Scientist: Let's start with the surface. The antibody covers a mostly helical face of the target: greasy side chains run along the helices, acidic ones sit among them, and a short loop and a lone arginine lie at the edges. The target is a DUF4911 domain-containing protein from a Bdellovibrionales bacterium.
Target sequence: MSDTIDEETCAYYLEVPSAQLVELQAYFEMYESLGTVRTIDLKRSLVCILTTTSLAEPCQQALLSLRDRLQWRSVERPQDVSPEAFLGYGKKAGNN
Starting antibody, heavy and light variable domains: VH: QVQLQESGAELVRPGASVKLSCKASGYTSTKLVINWVKQRPGQGLEWIGNIFSRIDKANYNQKFKDKATLTVDKSSNTAYIQLSSPTSEDSAVYYCTRIRKLVDYWGQGTTLTVSA VL: DIQLTQSPALMSASPGEKVTMTCSASSSVALLYWYQQKPRSSPKPWIYLTSNLVSGVPARFSGSGSGTSYSLTISSMEAEDAATYYCQQYRGFPMTFGGGTKLELK

Predicted complex (target, then binder):
């Protein structure tokens, strides 16, 4: 399930082995504009995918299609992580 | 704008390995991802696989894993498909494609004819 | 693998007729695209993400659907619309195409 951060922004919080982070980023480069991968905490293997409310469903389907290629799993946002640390800048994915 | 320029038509004998190219221009990044699609005369479209330049990783349709080898030259933004031991079944048009901002860009296609 | 079944495989329409063709998926998809292909030409992107027309596509075209059932509609057939139309899913690997619907002018 996505976490609605503001009127236009959703996030999917994932655990992804650090060795697979670059591969996750590369797949989302293929999906351009569906979402932006942001690292939250490498020590916890925690990342998020920032997307828009209108693209959340296509973004989720893209993640599901990767189940056989990446060992990602959905998690809830940790209470010590503030969306403001990556909000705004991440939701402009694909800009320049 | 993104343009994909494919190599010219090829006529090969059975068993003679062949390598087709797809040059991407108009990119501002080295993050090239190229899909390859086969279309036999009068037939539909089949996805062969893709290659992710950033991670040098190819993904294959299982049907083509023993037929096709996908590579990329990052310095020239050129992707390649090599077909091993071609037979008449490999005679087709080969397209390269690239998604950018949710819209596909297609090369013009390369016709491969494998003679008897 | 997600299989896409297009229906009908072949159809004809006179100028001005409404045309509807379908694409059925073996499991739910959200990244569904349509292509138009004319003889001796590469497929052209036509509709992306189910219902969005690619720039330059005439407004008489529309796309709809969700889950496993999708359609492409031409509100009023024109001669230039005679072509083969393919659907494609982009959910992941392998990416798959439908078998195509050949639309003829008649």
């Amino acid at each position: 399930m996505s976490d609605t951060i503001d009127e236009e922004t959703c996030a999917y919080y994932l655990e992804v082995p650090s060795a697979q982070l670059v591969e996750l980023q590369a797949y989302f480069e293929m999906y351009e504009s569906l979402g932006t991968v942001r690292t939250i905490d490498l020590k916890r293997s925690l990342v998020c995918i920032l997307t828009t409310t209108s693209l959340a469903e296509p973004c989720q389907q893209a993640l599901l299609s990767l189940r056989d290629r990446l060992q990602w799993r959905s998690v809830e946002r940790p209470q010590d992580v503030s969306p403001e640390a990556f909000l705004g800048y991440g939701k402009k994915a694909g800009n320049n | 704008q993104v343009q994909l320029q494919e190599s010219g038509a090829e006529l090969v004998r059975p068993g003679a390995s062949v390598k087709l190219s797809c040059k991407a221009s108009g990119y501002t990044s080295t993050k090239l991802v190229i899909n390859w699609v086969k279309q036999r005369p009068g037939q539909g479209l089949e996805w062969i696989g893709n290659i992710f330049s950033r991670i040098d990783k190819a993904n294959y349709n299982q049907k083509f894993k023993d037929k096709a080898t996908l590579t990329v030259d990052k310095s020239s933004n050129t992707a390649y498909i090599q077909l091993s031991s071609p037979t008449s079944e490999d005679s087709a048009v080969y397209y390269c494609t690239r998604i950018r901002k949710l819209v596909d860009y297609w090369g013009q296609g390369t016709t491969l004819t494998v003679s008897a | 693998d997600i299989q896409l079944t297009q229906s009908p495989a072949l159809m004809s329409a006179s100028p001005g007729e409404k045309v509807t063709m379908t694409c059925s998926a073996s499991s739910s998809v959200a990244l569904l695209y349509w292509y138009q292909q004319k003889p001796r030409s590469s497929p052209k992107p036509w509709i992306y993400l189910t219902s969005n027309l690619v720039s330059g596509v005439p407004a008489r075209f529309s796309g709809s659907g969700s889950g496993t059932s999708y359609s492409l509609t031409i509100s009023s057939m024109e001669a230039e619309d005679a072509a083969t139309y393919y659907c494609q899913q982009y959910r992941g690997f392998p990416m798959t195409f439908g078998g195509g619907t050949k639309l003829e002018l008649k």

Colleague: Numbering simply runs along each chain as shown. The structures are computed, and every verdict on binding is read from a predicted interface, never from a measurement. On the target, V22 to M30 and L55 to S65 supply the helical part, Y31 to L34 the loop, and R69 the edge. Heavy CDR-H2 lies over the first helix, CDR-H3 meets the loop, and the light chain covers much of the second helical stretch.

Scientist: Trial 1 is heavy I55→Q, in CDR-H2. I55 packs against target V22, E23 and A26. What happens?

Colleague: Predicted affinity falls sharply, so the starting design remains the current lead. The model doesn't settle on a reliable placement for Q55, so its new contacts can't be read. A likely reason is that a polar side chain suits the greasy patch of V22 and A26 poorly.

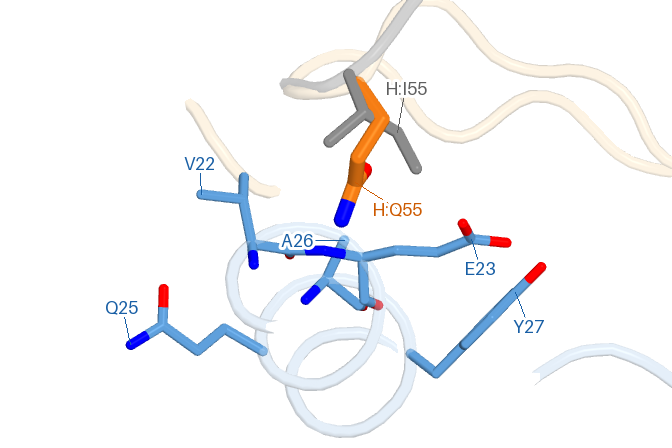
Heavy I55→Q beside target V22, E23, Q25, A26 and Y27, with the old side chain in gray, the new one in orange and the target's residues in blue. The close-ups each come from a single predicted structure, whose polar contacts are dashed; a bond that most other predictions lack is treated as absent in the text.

Scientist: Trial 2 moves to the light chain, A30→L in CDR-L1. A30 is small and rests on target Q61.

Colleague: The prediction puts it level with the current lead, which stays. L30 still packs on Q61 and now reaches E57. Elsewhere, heavy K31 loses its salt bridge with E29, and light L31 loses its packing on P58. Perhaps the extra reach is offset by those losses.

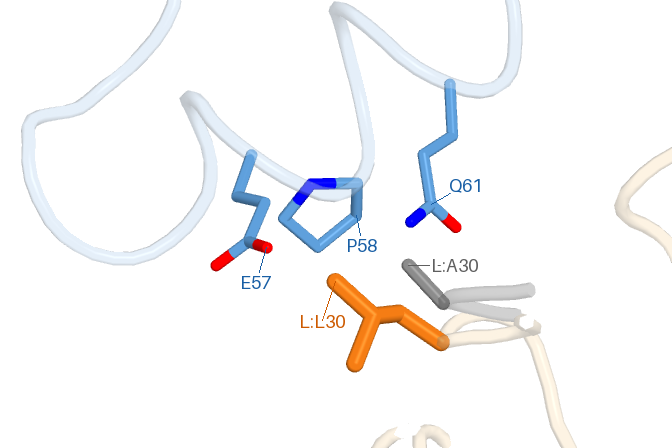
Light A30→L near target E57, P58 and Q61.

Scientist: Trial 3 is heavy N59→R, at the end of CDR-H2 nearest target R69. N59 hydrogen-bonds to that arginine.

Colleague: This one is expected to be a far weaker binder, and it is not carried forward. R59 has no dependable modelled position. The probable problem is charge: a second arginine beside R69 invites repulsion where asparagine could hydrogen-bond.

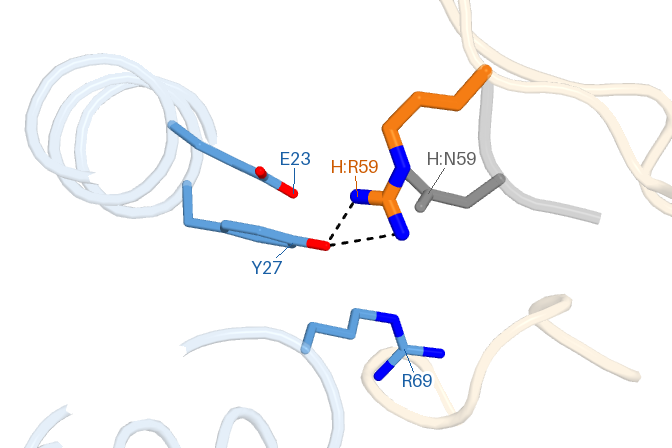
Heavy N59→R near target E23, Y27 and R69.

Scientist: Trial 4 is light R91→Y, in CDR-L3. R91 packs on target Q61, and its backbone hydrogen-bonds to S65.

Colleague: Predicted binding is essentially unchanged, so the current lead stays. Y91 covers Q61, A62 and S65, and the backbone bond to S65 survives. Heavy L102 loses its packing on L34, though, and light F93 its packing on M30. Tyrosine's ring can presumably cover this patch about as well as arginine's long chain.

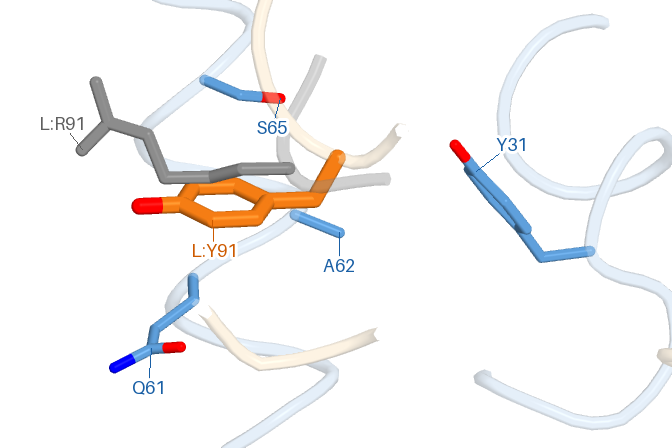
Light R91→Y near target Y31, Q61, A62 and S65.

Scientist: Trial 5 is heavy R98→Q, in CDR-H3. R98 forms a salt bridge with target E32.

Colleague: No clear difference in predicted affinity, and the lead is kept. Q98 makes no steady contact with the target, while light Y90 now packs on Y31. Glutamine has no charge to offer E32, so that particular salt bridge seems to add little here.

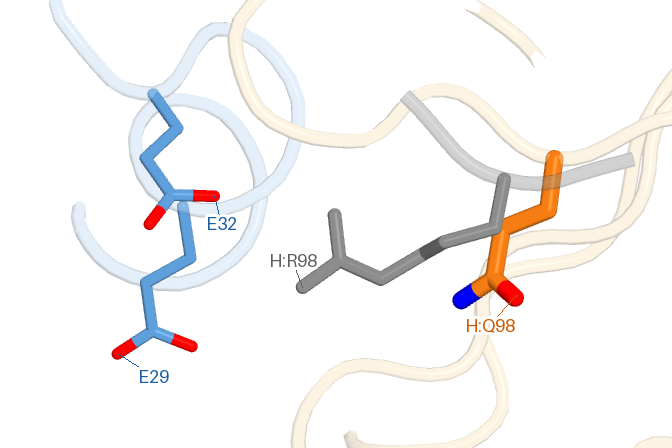
Heavy R98→Q near target E29 and E32.

Scientist: Trial 6 is heavy F52→L, in CDR-H2. F52 lies against target A26, Y27 and M30.

Colleague: It comes out far ahead in the prediction, and F52→L becomes part of the current lead. L52 touches the same three residues. Around it, heavy V33 gains packing on E29, and heavy R54 on V22 and Q25, although R54 loses its hydrogen bond to Q25 and K31 its salt bridge with E29. The smaller leucine may let its neighbours sit closer to the helix.

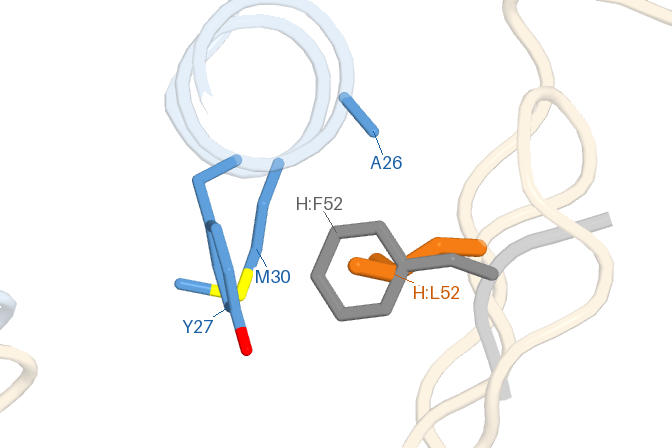
Heavy F52→L over target A26, Y27 and M30.

Scientist: So every change from here is made on the design with L52. Trial 7 is heavy Y27→F, in CDR-H1. Y27 hydrogen-bonds to target E32.

Colleague: The two are predicted to bind about equally, and the current lead stays. F27 has no steady contact with the target. Phenylalanine lacks the hydroxyl group, so the lost hydrogen bond was probably worth little.

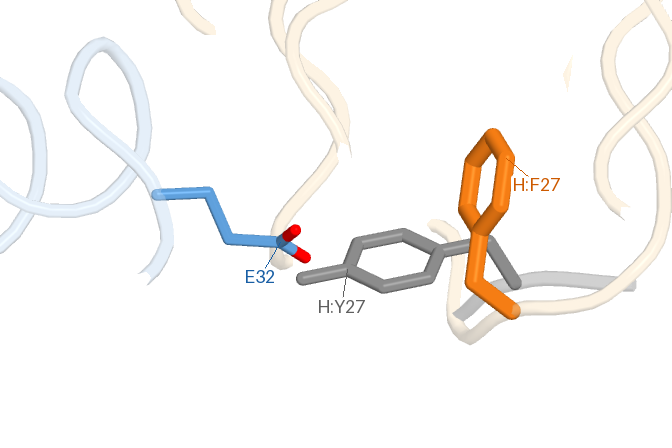
Heavy Y27→F near target E32.

Scientist: Trial 8 is light F93→V, in CDR-L3. F93 packs on target Y27, M30 and R69.

Colleague: Predicted binding is weaker, so F93 is retained. V93 still packs on M30 and R69, and its backbone hydrogen-bonds to R69, but Y27 is no longer covered. Contacts also shift elsewhere, including the loss of a backbone-to-backbone hydrogen bond between heavy L102 and E32. Valine is probably too small to fill the space the ring occupied.

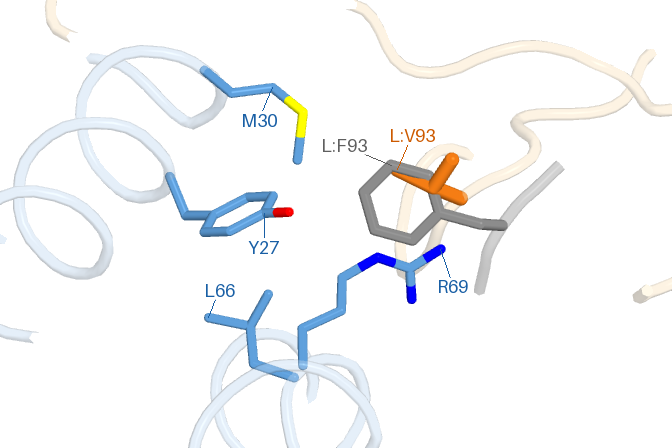
Light F93→V near target Y27, M30, L66 and R69.

Scientist: Trial 9 is light Y90→L, also in CDR-L3. Y90 packs on target Y31, and its backbone hydrogen-bonds to the same residue.

Colleague: This change is expected to give a stronger binder, by a plain margin, and it joins L52 in the current lead. L90 keeps the backbone bond but not the side-chain packing. Heavy I99 and light M95 now pack on Y31 instead, and light A30 reaches E57. Replacing the bulky ring may make room for those neighbours.

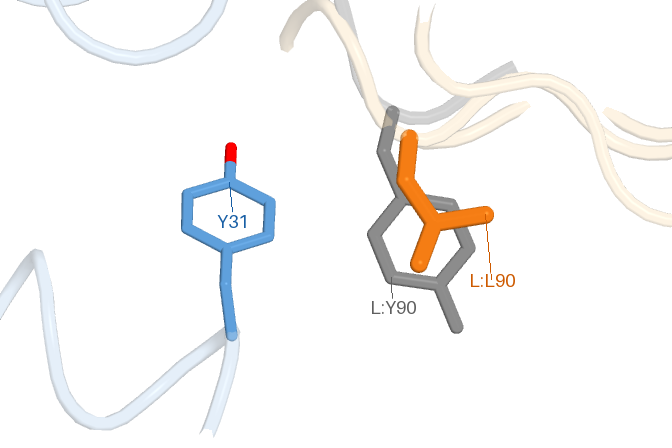
Light Y90→L near target Y31.

Scientist: With L52 and L90 both in place, trial 10 is light M95→Y, again in CDR-L3. M95 packs on target M30 and Y31.

Colleague: It comes out behind in the prediction, and M95 stays. Y95 hydrogen-bonds to Y31 but no longer packs on M30. Heavy R98 regains a salt bridge with E32, evidently without making up the difference. Flexible, greasy methionine seems the better match for M30.

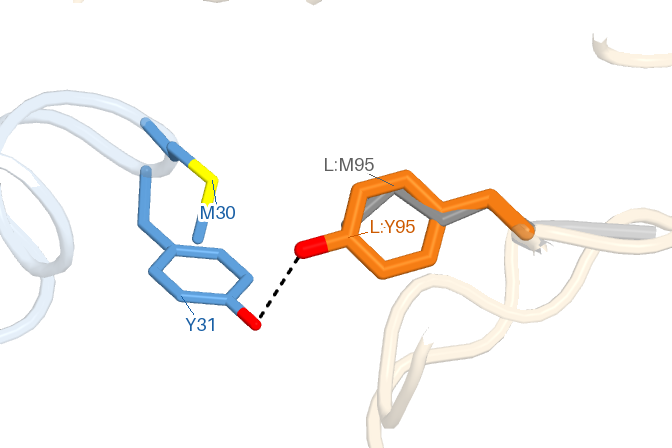
Light M95→Y near target M30 and Y31.

Scientist: Trial 11 is heavy K57→R, in CDR-H2. K57 has a salt bridge with target E23 and a hydrogen bond to Y27, but sits close to the like charge of R69.

Colleague: Predicted affinity holds steady, and the lead is unchanged. R57 keeps the salt bridge and packs on E23, while the hydrogen bond to Y27 goes. Either positive side chain can answer the acidic E23, which probably explains the tie.

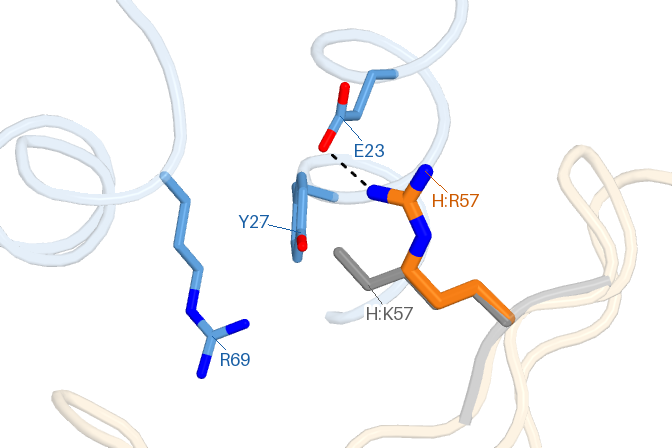
Heavy K57→R near target E23, Y27 and R69.

Scientist: Trial 12 is heavy R100→S, in CDR-H3. R100 packs on target E32 and forms a salt bridge with it.

Colleague: A much weaker binder is predicted, so R100 remains. S100 only grazes E32 and S33. R98 picks up a salt bridge with E32, but I99 loses Y31, and K101 and L102 lose their backbone hydrogen bonds to E32. Serine is short and uncharged, so it can't replace what arginine offers E32, and the rest of the loop appears to lose its grip as well.

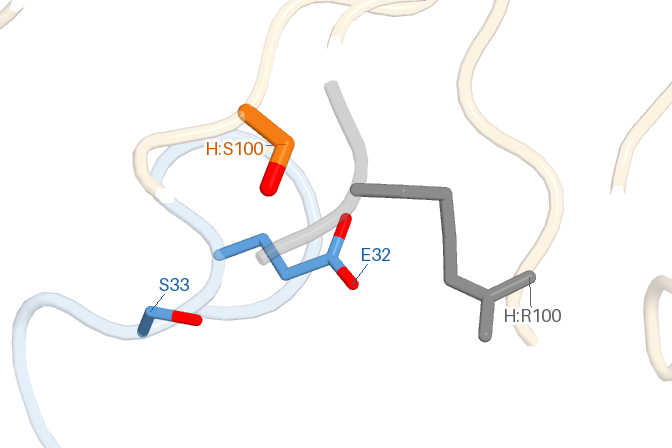
Heavy R100→S near target E32 and S33.

Scientist: Trial 13 is heavy N50→V, in CDR-H2. N50 has only slight contact with target M30.

Colleague: The prediction ranks it as a weaker binder, and the lead keeps N50. That is not obvious from the contact itself, since V50 now packs on M30. Elsewhere, K57 loses its hydrogen bond to Y27, though it also moves away from R69, and I99 loses Y31. Those losses may outweigh the gain, but the contacts don't settle it.

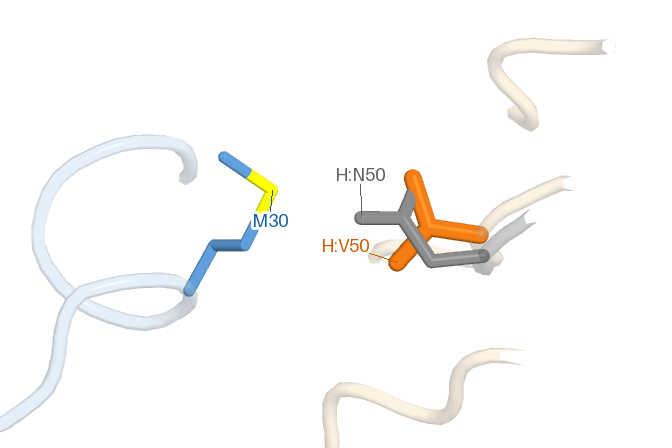
Heavy N50→V near target M30.

Scientist: Trial 14 is heavy R54→I, in CDR-H2. R54 packs on target V22, Q25, A26 and E29, and forms a salt bridge with E29.

Colleague: Predicted affinity drops a long way, and the current lead stands. I54 packs only on V22. K31 and V33 lose their packing on E29, and L52 loses M30, despite a few new contacts elsewhere. Isoleucine is shorter and has no charge to pair with E29, which is the likely cost.

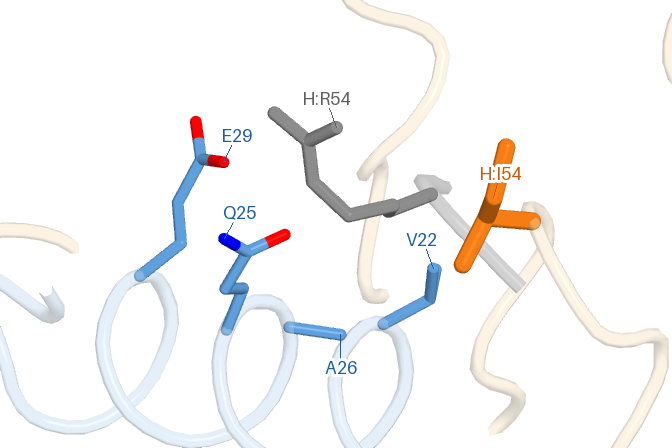
Heavy R54→I near target V22, Q25, A26 and E29.

Scientist: Trial 15 returns to light F93, this time as F93→D. The phenylalanine still packs on target Y27, M30 and R69.

Colleague: This version, too, is expected to be a weaker binder than the lead, so F93 stays. D93 forms a salt bridge with R69 but gives up the packing on Y27 and M30. Light R91 also loses L64, and M95 loses M30. Like valine, aspartate is too small to cover what the ring covers, and the new charge pair doesn't seem to compensate.

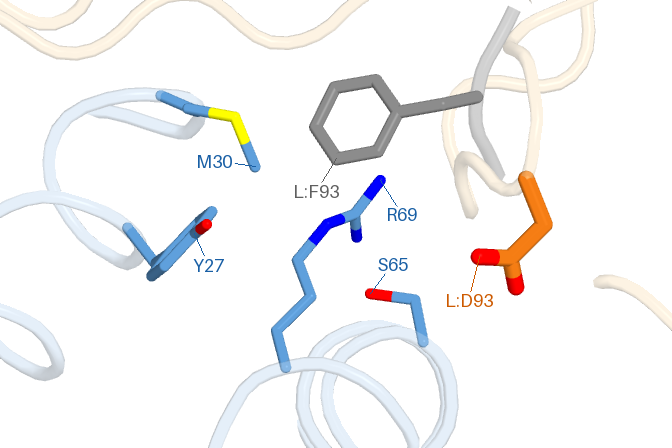
Light F93→D near target Y27, M30, S65 and R69.

Scientist: Trial 16 is heavy T30→H, in CDR-H1. T30 sits at the margin, with only faint contact to target E29.

Colleague: Predicted binding stays where it was, and T30 is kept. H30 has the same faint contact with E29. A position this far out probably has little influence either way.

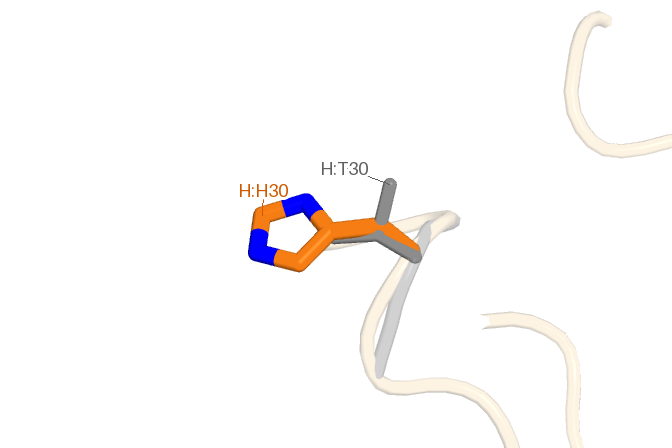
Heavy T30→H, with no target residue close enough to be drawn.

Scientist: Which design stands at the end?

Colleague: The one carrying heavy F52→L and light Y90→L. It is predicted to bind far more strongly than the starting antibody, though whether it binds at all is unknown.
Final design, heavy and light variable domains: VH: QVQLQESGAELVRPGASVKLSCKASGYTSTKLVINWVKQRPGQGLEWIGNILSRIDKANYNQKFKDKATLTVDKSSNTAYIQLSSPTSEDSAVYYCTRIRKLVDYWGQGTTLTVSA VL: DIQLTQSPALMSASPGEKVTMTCSASSSVALLYWYQQKPRSSPKPWIYLTSNLVSGVPARFSGSGSGTSYSLTISSMEAEDAATYYCQQLRGFPMTFGGGTKLELK

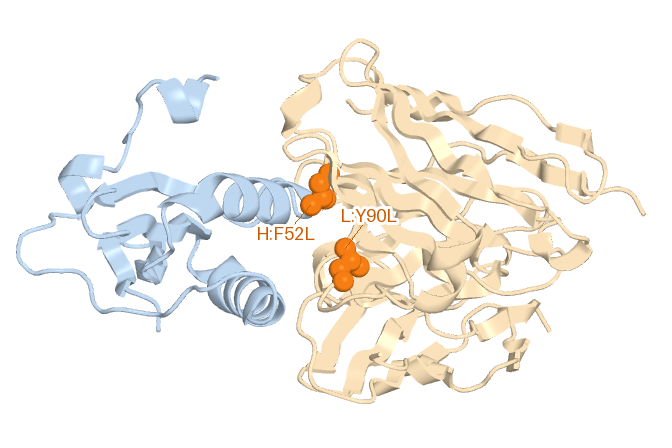
The whole final complex, with the target in pale blue, the binder in pale orange and the side chains that differ from the start as orange spheres.

Scientist: What does this target want from a binder, then?

Colleague: Along the first helix, the predictions favor greasy side chains of the right size: heavy I55 over V22 and A26, and heavy L52, rather than phenylalanine, over A26, Y27 and M30. The acidic residues want positive partners. Heavy R54 serves E29, R100 serves E32, and either lysine or arginine at 57 serves E23. Not every charge pair matters equally, since R98 can become glutamine at no clear predicted cost.

Scientist: And the light chain?

Colleague: Position 93 favors the broad ring of phenylalanine over valine or aspartate. Position 95 favors methionine over tyrosine, and position 90 leucine over tyrosine, beside Y31. Positions 30 and 91 tolerated the one swap tried at each, though both were tested before the two carried changes.

Scientist: What should a designer avoid?

Colleague: On these predictions, avoid glutamine at heavy 55, extra positive charge at heavy 59 beside R69, and loss of the arginines at heavy 54 or 100. Be wary of adding grease just because it gains a contact: heavy N50→V does that and still falls behind, for reasons the contacts leave open.